Target sequence: MVRNAMSATEYYILNYLWSRETPGTFSEIMNYFNNEANKEWKKQTVNTFLTRLAQKGFLNIDKSGKRAIYIPAVTKQKYFENYAQQIVDDSYEGSLKNFVSAFTNVRKLTESEKEDLINYIKGLN

Starting binder sequence: MTNKEIVDSLSKEELKELYEIFVEAFGGDDEELKEAFEKGELTEDIFKSYGEDEFEAALNYFLKLKKERQ

Modelled complex:
């Protein structure tokens, strides 16, 4: 099982925060989801999700000013790099070959995709 | 002192000030919280259920203002 997995809703919130140029306040997060993403979340609902994200290590919270500021604790890129490694480790016995095999049983790679992968792998140290 | 002990020790006037700082995080008054304040039922647990991080920030800010007035 993937450690520190996010629920779909938790991911949606963190993805919004990753999309911002600056960290967000509670009201900015709540307004985005209620006004722009067509959610009808109460304050308690937003609080629950932010608390869960912080407990899982996805947010740092700066409480030094008048408002709490919610700061992604990891970049989106770093999150998905770690997530990919966990999937390979947990579900494919640490075998990249087994992961690739499972993927190609579902969708065939194009010749362009194969060439791109081979060239990328050959370029690694 | 714990945050619960601090909130329990506030006068009604002080608690109203804390409430006003807290609800600004949500764009202003909240009818359920205002009713709890007026009934004398507004506690640390209730603040935290609405916004735990917002409550902590608001409480720290309130205490800073109170200290500055001394």
């Amino acid at each position: 099982m993937v450690r520190n997995a996010m629920s779909a809703t938790e991911y949606y919130i963190l993805n919004y925060l990753w999309s911002r140029e600056t960290p967000g306040t509670f009201s900015e997060i709540m307004n985005y989801f209620n006004n722009e993403a067509n959610k009808e979340w109460k304050k308690q609902t937003v609080n629950t999700f932010l608390t869960r994200l912080a407990q899982k290590g996805f947010l740092n919270i700066d409480k030094s000013g008048k408002r709490a500021i919610y700061i992604p604790a990891v970049t989106k890129q770093k999150y998905f790099e770690n997530y990919a490694q966990q999937i390979v480790d947990d579900s494919y016995e640490g075998s990249l070959k087994n992961f690739v095999s499972a993927f190609t049983n579902v969708r065939k790679l194009t010749e362009s995709e194969k060439e791109d992968l081979i060239n990328y792998i050959k370029g690694l140290n | 002192m714990t945050n619960k002990e601090i909130v329990d020790s506030l006068s009604k006037e002080e608690l109203k000030e804390l409430y006003e700082i807290f609800v600004e995080a949500f764009g202003g008054d909240d009818e359920e919280l205002k009713e709890a304040f007026e009934k004398g039922e507004l506690t640390e647990d209730i603040f935290k259920s609405y916004g735990e991080d917002e409550f902590e920030a608001a409480l720290n800010y309130f205490l800073k203002l109170k200290k500055e007035r001394q």

The target was a BlaI/MecI/CopY family transcriptional regulator from Blautia, and the binder was a 70-residue helical minibinder. The site combined helical residues of the target (F26, S27, K43, Q44, N47, T51), strand residues I61 and Y70, and a basic loop carrying K63, G65, K66, R67 and A68. All structures and binding effects here came from computation, not measurement.

In the starting design, the binder's helix 5 lay against the target's strand residues and basic loop, helix 2 reached target F26, K43, K66 and R67, and helix 4 met target K43, Q44 and N47. Each variant was made from, and compared with, the best design so far, called the reference. All changes were in the binder, and both chains began with an F26.

## Variant 1: E54F

E54F, in helix 5, was predicted to bind worse than the starting design. The glutamate had rested against target F26 and A68 and hydrogen-bonded to target Y70. Phenylalanine could not make that bond and may have been too bulky, although the variant could not be placed reliably enough to tell.

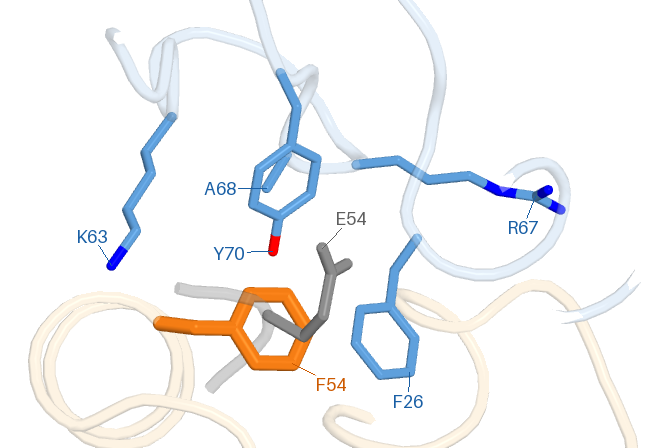
E54F near target F26, A68 and Y70, with the old side chain in gray, the new one in orange and target residues in blue. Only one of the repeated predictions is pictured each time, with dashes for its possible hydrogen bonds; the description keeps to bonds found in a majority of the models.

## Variant 2: A58I

A58I, a turn further along helix 5, came out behind in the prediction. The alanine had only grazed target K66, and the isoleucine variant had no dependable binding position. A larger, beta-branched side chain may have crowded its neighbours or suited the helix less well.

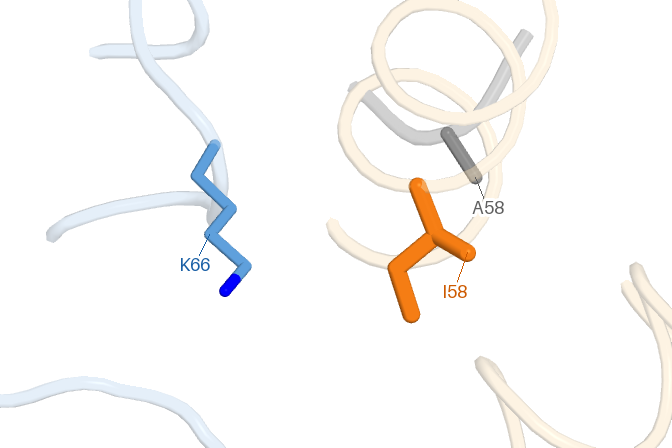
A58I beside target K66.

## Variant 3: E54Y

With E54Y, predicted affinity was far lower. Tyrosine offered a hydroxyl that could in principle replace the glutamate's hydrogen bond to target Y70, but no credible complex emerged. Together with E54F, this suggested that the space beside target F26 and A68 did not suit an aromatic ring at position 54.

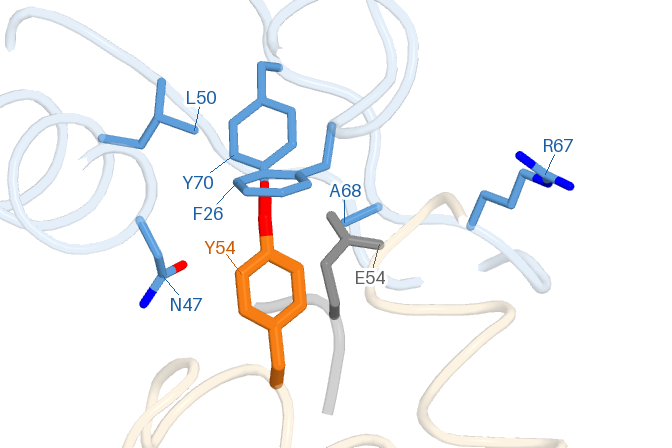
E54Y among target F26, N47, A68 and Y70.

## Variant 4: N60E

The helix 5 change N60E was predicted to bind worse. The asparagine had sat at the fringe of the interface, just reaching target K63. An acid near a lysine might have seemed attractive, but the new arrangement was uncertain, and the contacts did not explain the loss.

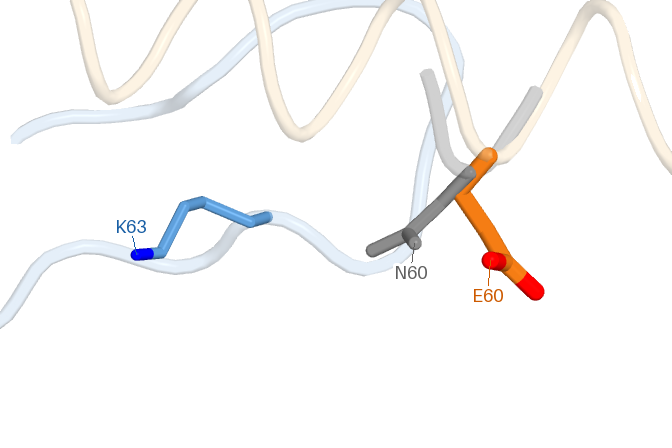
N60E next to target K63.

## Variant 5: I21V

I21V, in helix 2, left predicted affinity about the same. Valine leaned against target K66 as isoleucine had, and binder D30 added a packing contact with target K43. The extra carbon of isoleucine therefore seemed dispensable. With no clear gain, the starting design remained the reference.

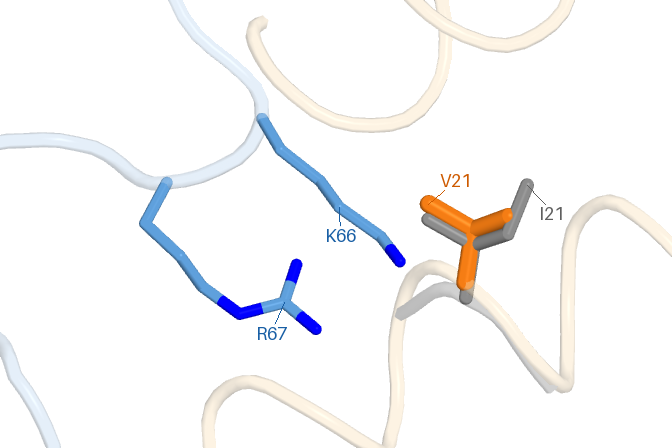
I21V with target K66 and R67.

## Variant 6: A57K and A58G

Changed together, A57K and A58G came out behind in the prediction. Binder A57 had nestled between helix 5 and target K63 and R67, while A58 lay at the edge of target K66. The variant's placement was unresolved. Lysine may have brought bulk and positive charge too near the basic loop, and glycine may have loosened the helix, but the effects could not be separated.

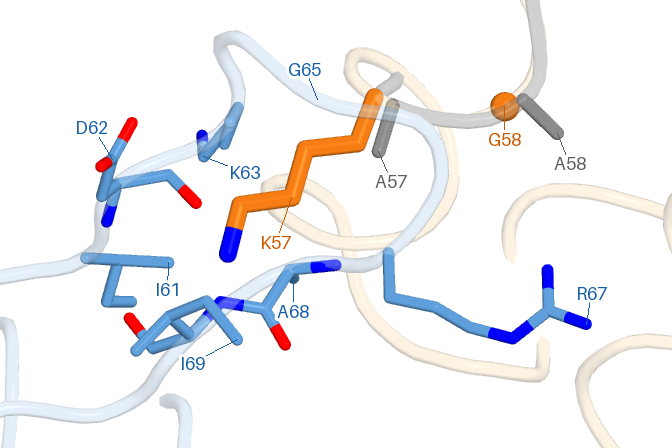
A57K and A58G laid onto the reference pose, near target K63, G65 and R67.

## Variant 7: D53E

D53E, in helix 5, finished about level with the reference in the prediction. Glutamate preserved the packing against target I61, K63 and Y70 and the salt bridge to K63, but dropped the hydrogen bond to Y70. Binder A25 also lost touch with target R67, and binder E54 with target A68. The hydrogen bond from position 53 was apparently not essential. The change was not kept.

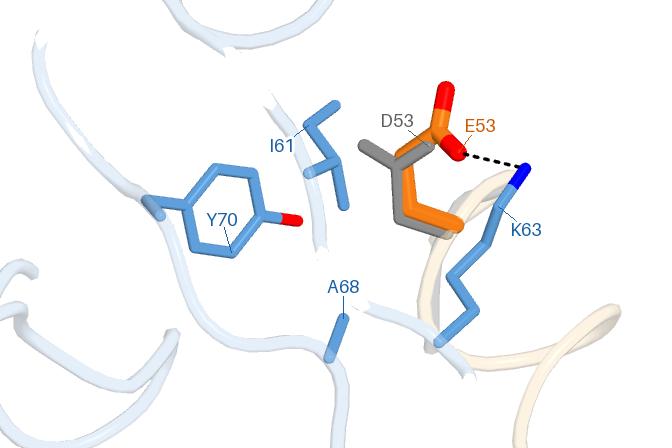
D53E facing target I61, K63 and Y70.

## Variant 8: Y61L

Predicted affinity was much lower with Y61L. This helix 5 tyrosine had lain against target K66, and with leucine there was no trustworthy model of the complex. Aromatic rings offer a lysine both a flat surface and an attraction for its charge, so hydrophobicity alone may have been a poor substitute.

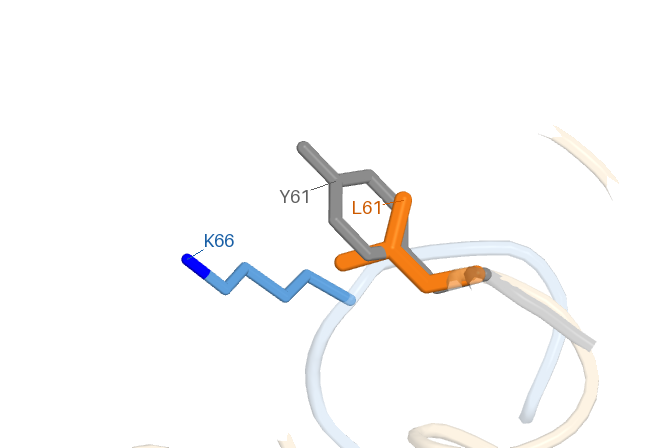
Y61L laid onto the reference pose beside target K66.

## Variant 9: E52V and E54D

The helix 5 pair E52V and E54D was predicted to bind better, and this variant became the reference. The backbone of binder E52 had hydrogen-bonded to target N47, whereas valine only brushed target N47 and T51. At position 54, aspartate exchanged the glutamate's contacts with target F26, A68 and Y70 for a hydrogen bond to the A68 backbone. Binder Y50 lost its packing against target Q44.

The shorter acid may have fitted the target's loop more neatly, but neither change was tried alone, so neither could take the credit.

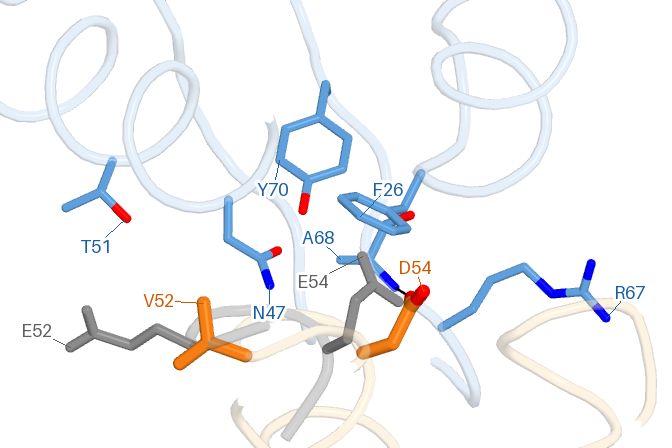
E52V and E54D with target F26, N47, T51, A68 and Y70.

## Variant 10: D54F

D54F fell far behind the new reference in the prediction. It removed the carboxylate that had bonded to the backbone of target A68, and the binder could no longer be positioned with confidence. As with the earlier rings here, the likely problem was bulk where a polar partner fitted.

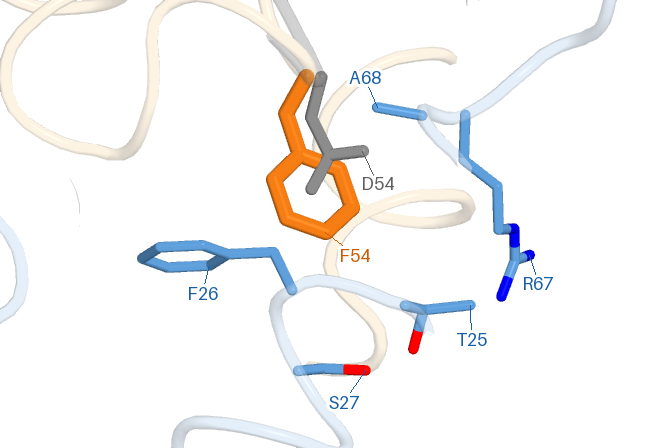
D54F laid onto the reference pose near target F26, S27, R67 and A68.

## Variant 11: Y61W

The Y61W variant was predicted to bind far worse. Tryptophan kept an aromatic surface where tyrosine had met target K66, yet gave no reliable complex. Aromatic character was evidently not sufficient, and the size, shape or hydroxyl of tyrosine may also have mattered.

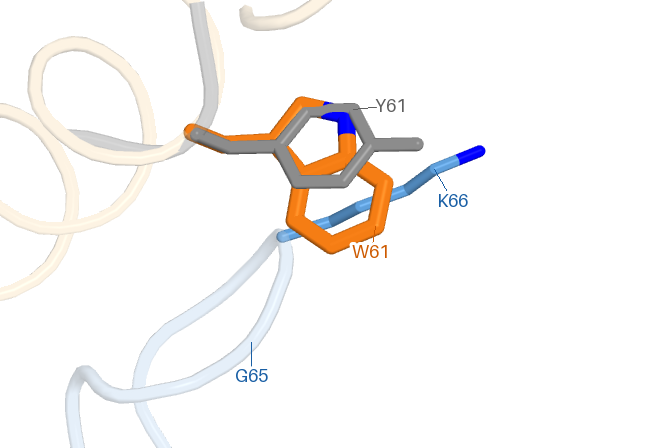
Y61W laid onto the reference pose by target G65 and K66.

## Variant 12: A25Y and Y61D

Combining A25Y in helix 2 with Y61D in helix 5 gave much lower predicted affinity. Binder A25 had sat against target R67 and binder Y61 against target K66, and the new contacts could not be established. Given the other substitutions at 61, losing that tyrosine could have been enough, so this said little about A25Y itself.

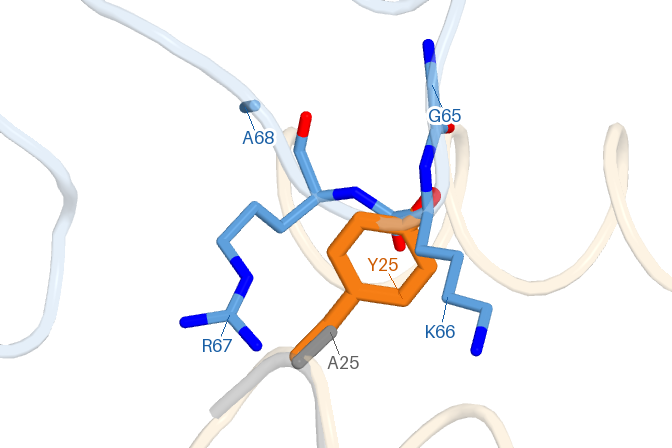
A25Y laid onto the reference pose near target K66, R67 and A68.

## Variant 13: Y50R and G51Q

Y50R in helix 4, with G51Q in the following loop, came out far behind in the prediction. The tyrosine had pressed against target K43, and the glycine had lightly touched target N47. No convincing bound arrangement remained. Arginine may have been repelled by the lysine, or the turn may have needed glycine's flexibility, and the paired changes left both possibilities open.

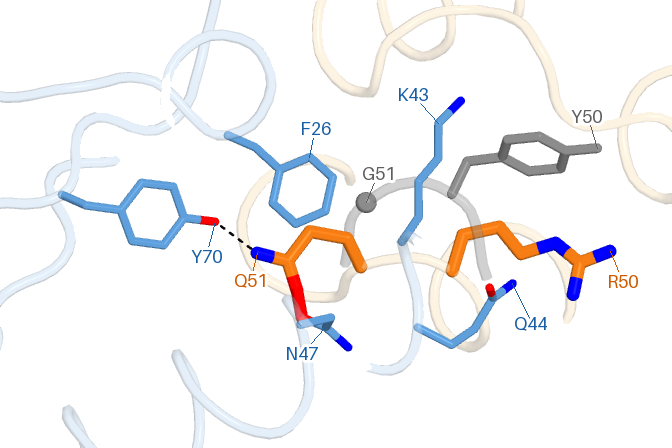
Y50R and G51Q with target K43, Q44 and N47.

## Variant 14: V52T

V52T made little difference to predicted affinity. Where valine had skimmed target N47 and T51, threonine hydrogen-bonded to N47 through both its backbone and its side chain. Meanwhile, binder E24 lost its salt bridge to target K66. These effects may have cancelled, or the new bonds may have offered little over bonds to water. Valine stayed in the reference.

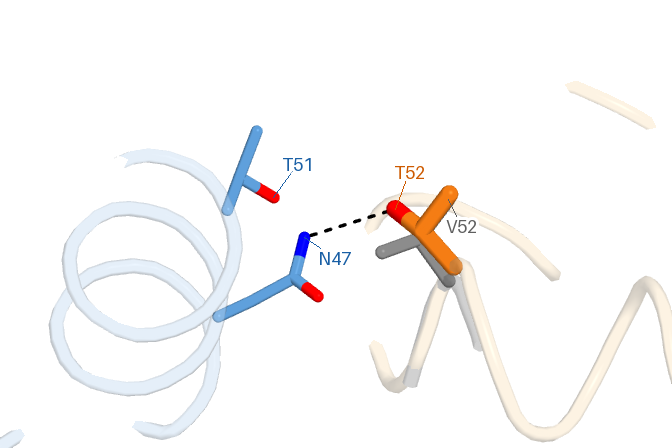
V52T beside target N47 and T51.

## Variant 15: D53A

Predicted affinity was higher with D53A, and the change was carried forward. Alanine still sat against target I61 and K63, but gave up the aspartate's salt bridge to K63 and its contacts with target Y70. Elsewhere, binder I21 picked up contact with target K66, and the backbone of binder S49 bonded to target N47. Binder A25 traded its packing against target R67 for a backbone-to-backbone hydrogen bond with target S27.

Alanine favors helices and costs less to bury than an acid, which may have let the binder settle better. That reading also fitted D53E, which kept the charge and made no clear difference.

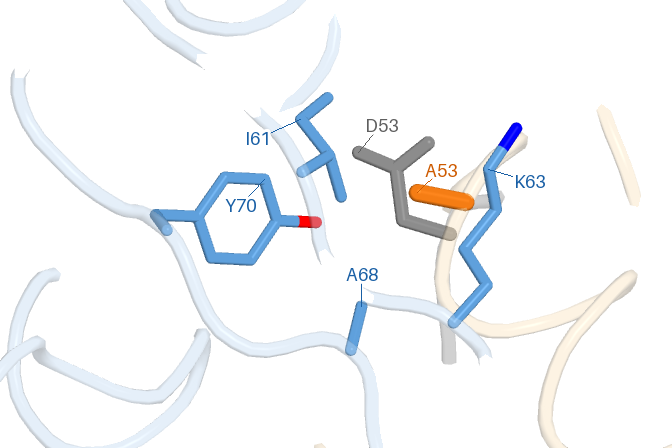
D53A facing target I61, K63 and Y70.

## Variant 16: A57S

A57S was predicted to bind worse than the updated reference. Serine retained the contacts with target K63 and R67 and added a hydrogen bond to the K63 backbone. However, the backbones of binder K48 and S49 lost their bonds to target N47. A polar group in this close-fitting spot may have shifted the binder at the expense of helix 4.

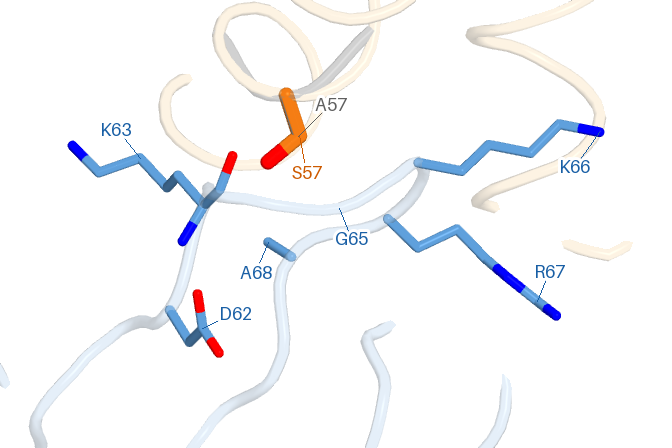
A57S among target K63, G65, K66 and R67.

## Variant 17: E56D

Shortening a helix 5 acid with E56D put the variant far behind in the prediction. Aspartate kept both the packing and the salt bridge with target K63, so the local contacts did not explain the drop. Further away, binder A25 regained target R67, but binder I21, A25 and K48 lost their links to target K66, S27 and N47, respectively. The shorter reach may have pulled the binder out of position, or aspartate may have weakened the helix.

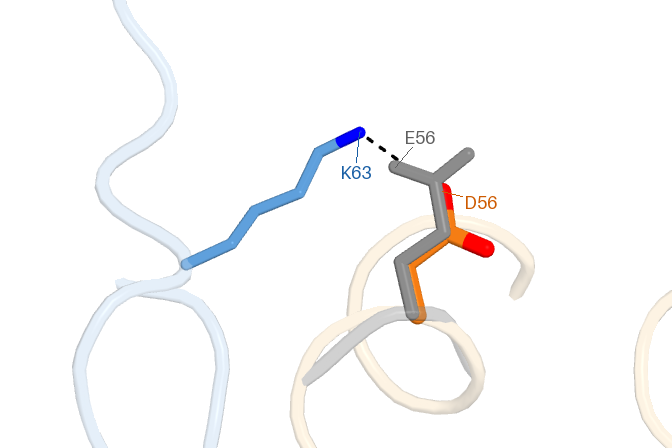
E56D next to target K63.

## Variant 18: Y61E

With Y61E, the binder was predicted to bind much worse. Glutamate could in principle have paired with target K66, where the tyrosine ring had rested, but no well-defined complex resulted. This position seemed to depend on the fit of tyrosine more than on an opposite charge.

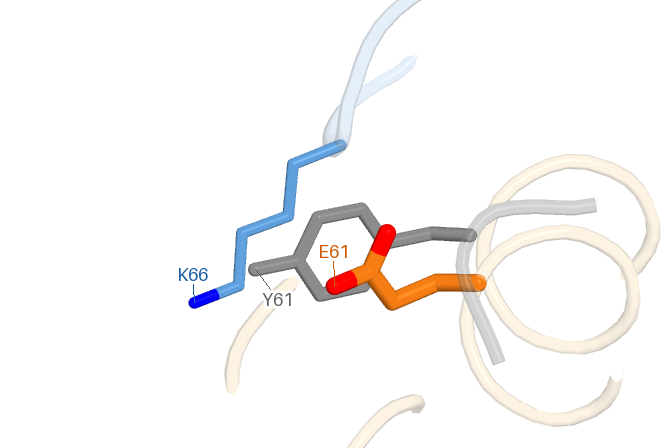
Y61E laid onto the reference pose beside target K66.

## Variant 19: F26L

F26L, in helix 2, came out far ahead in the prediction and became the reference. Leucine contacted target F26 and K43, just as the binder's phenylalanine had. Binder A25 returned to target R67 in place of its bond to target S27, and the backbone of binder D29 gained a hydrogen bond to target K43. Binder I21 and E24 lost their interactions with target K66.

The smaller, more flexible leucine may have seated helix 2 and the adjoining loop more comfortably, though these exchanges did not by themselves explain so large a gain.

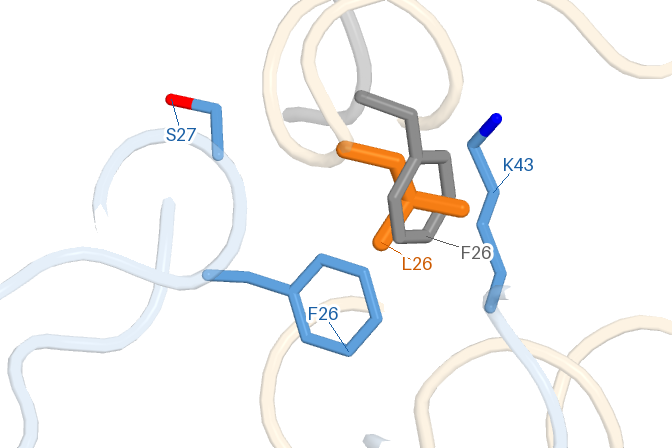
Binder F26L with target F26, S27 and K43.

## The overall best design

The best design carried F26L, E52V, D53A and E54D. It was predicted to bind far better than the start, and its interface was modelled with confidence.

Final sequence: MTNKEIVDSLSKEELKELYEIFVEALGGDDEELKEAFEKGELTEDIFKSYGVADFEAALNYFLKLKKERQ

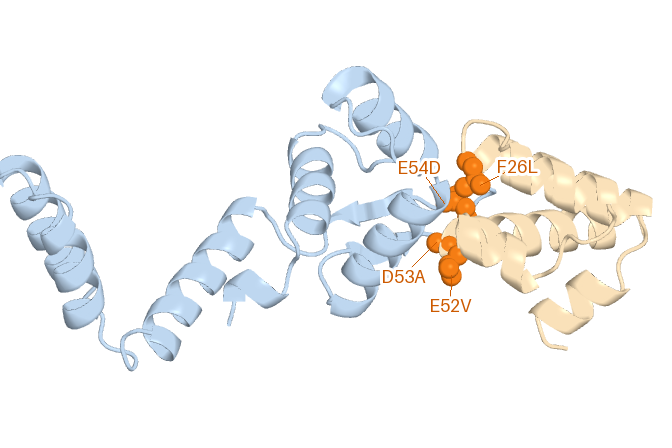
The final complex, with the target in pale blue, the binder in pale orange and side chains that differ from the start as orange spheres.

## What the predictions favored

Helix 5 carried much of the interface. The predictions favored alanine at binder positions 53 and 57, with A53 against target I61, K63 and Y70 and A57 against target K63 and R67. They preferred glutamate to aspartate at 56 for the salt bridge to target K63, and tyrosine at 61, against target K66, over every replacement tried. Position 54 suited an acid, and the final aspartate hydrogen-bonded to target Y70 and the backbone of target A68.

Across the rest of the site, the predictions favored leucine over phenylalanine at binder position 26, against target F26 and K43. Binder E24 and A25 held target R67, and binder Y50 covered target K43 and Q44. Target N47 was met by the backbones of binder residues 48, 49 and 52, with valine and threonine about equally acceptable at 52.

The predictions argued against aromatic rings at 54, serine at 57, isoleucine at 58 and glutamate at 60, as well as the pairs A57K with A58G and Y50R with G51Q. Although the site was rich in lysine and arginine, adding acids did not help and removing the one at 53 did, so side-chain fit appeared to count for more than extra negative charge.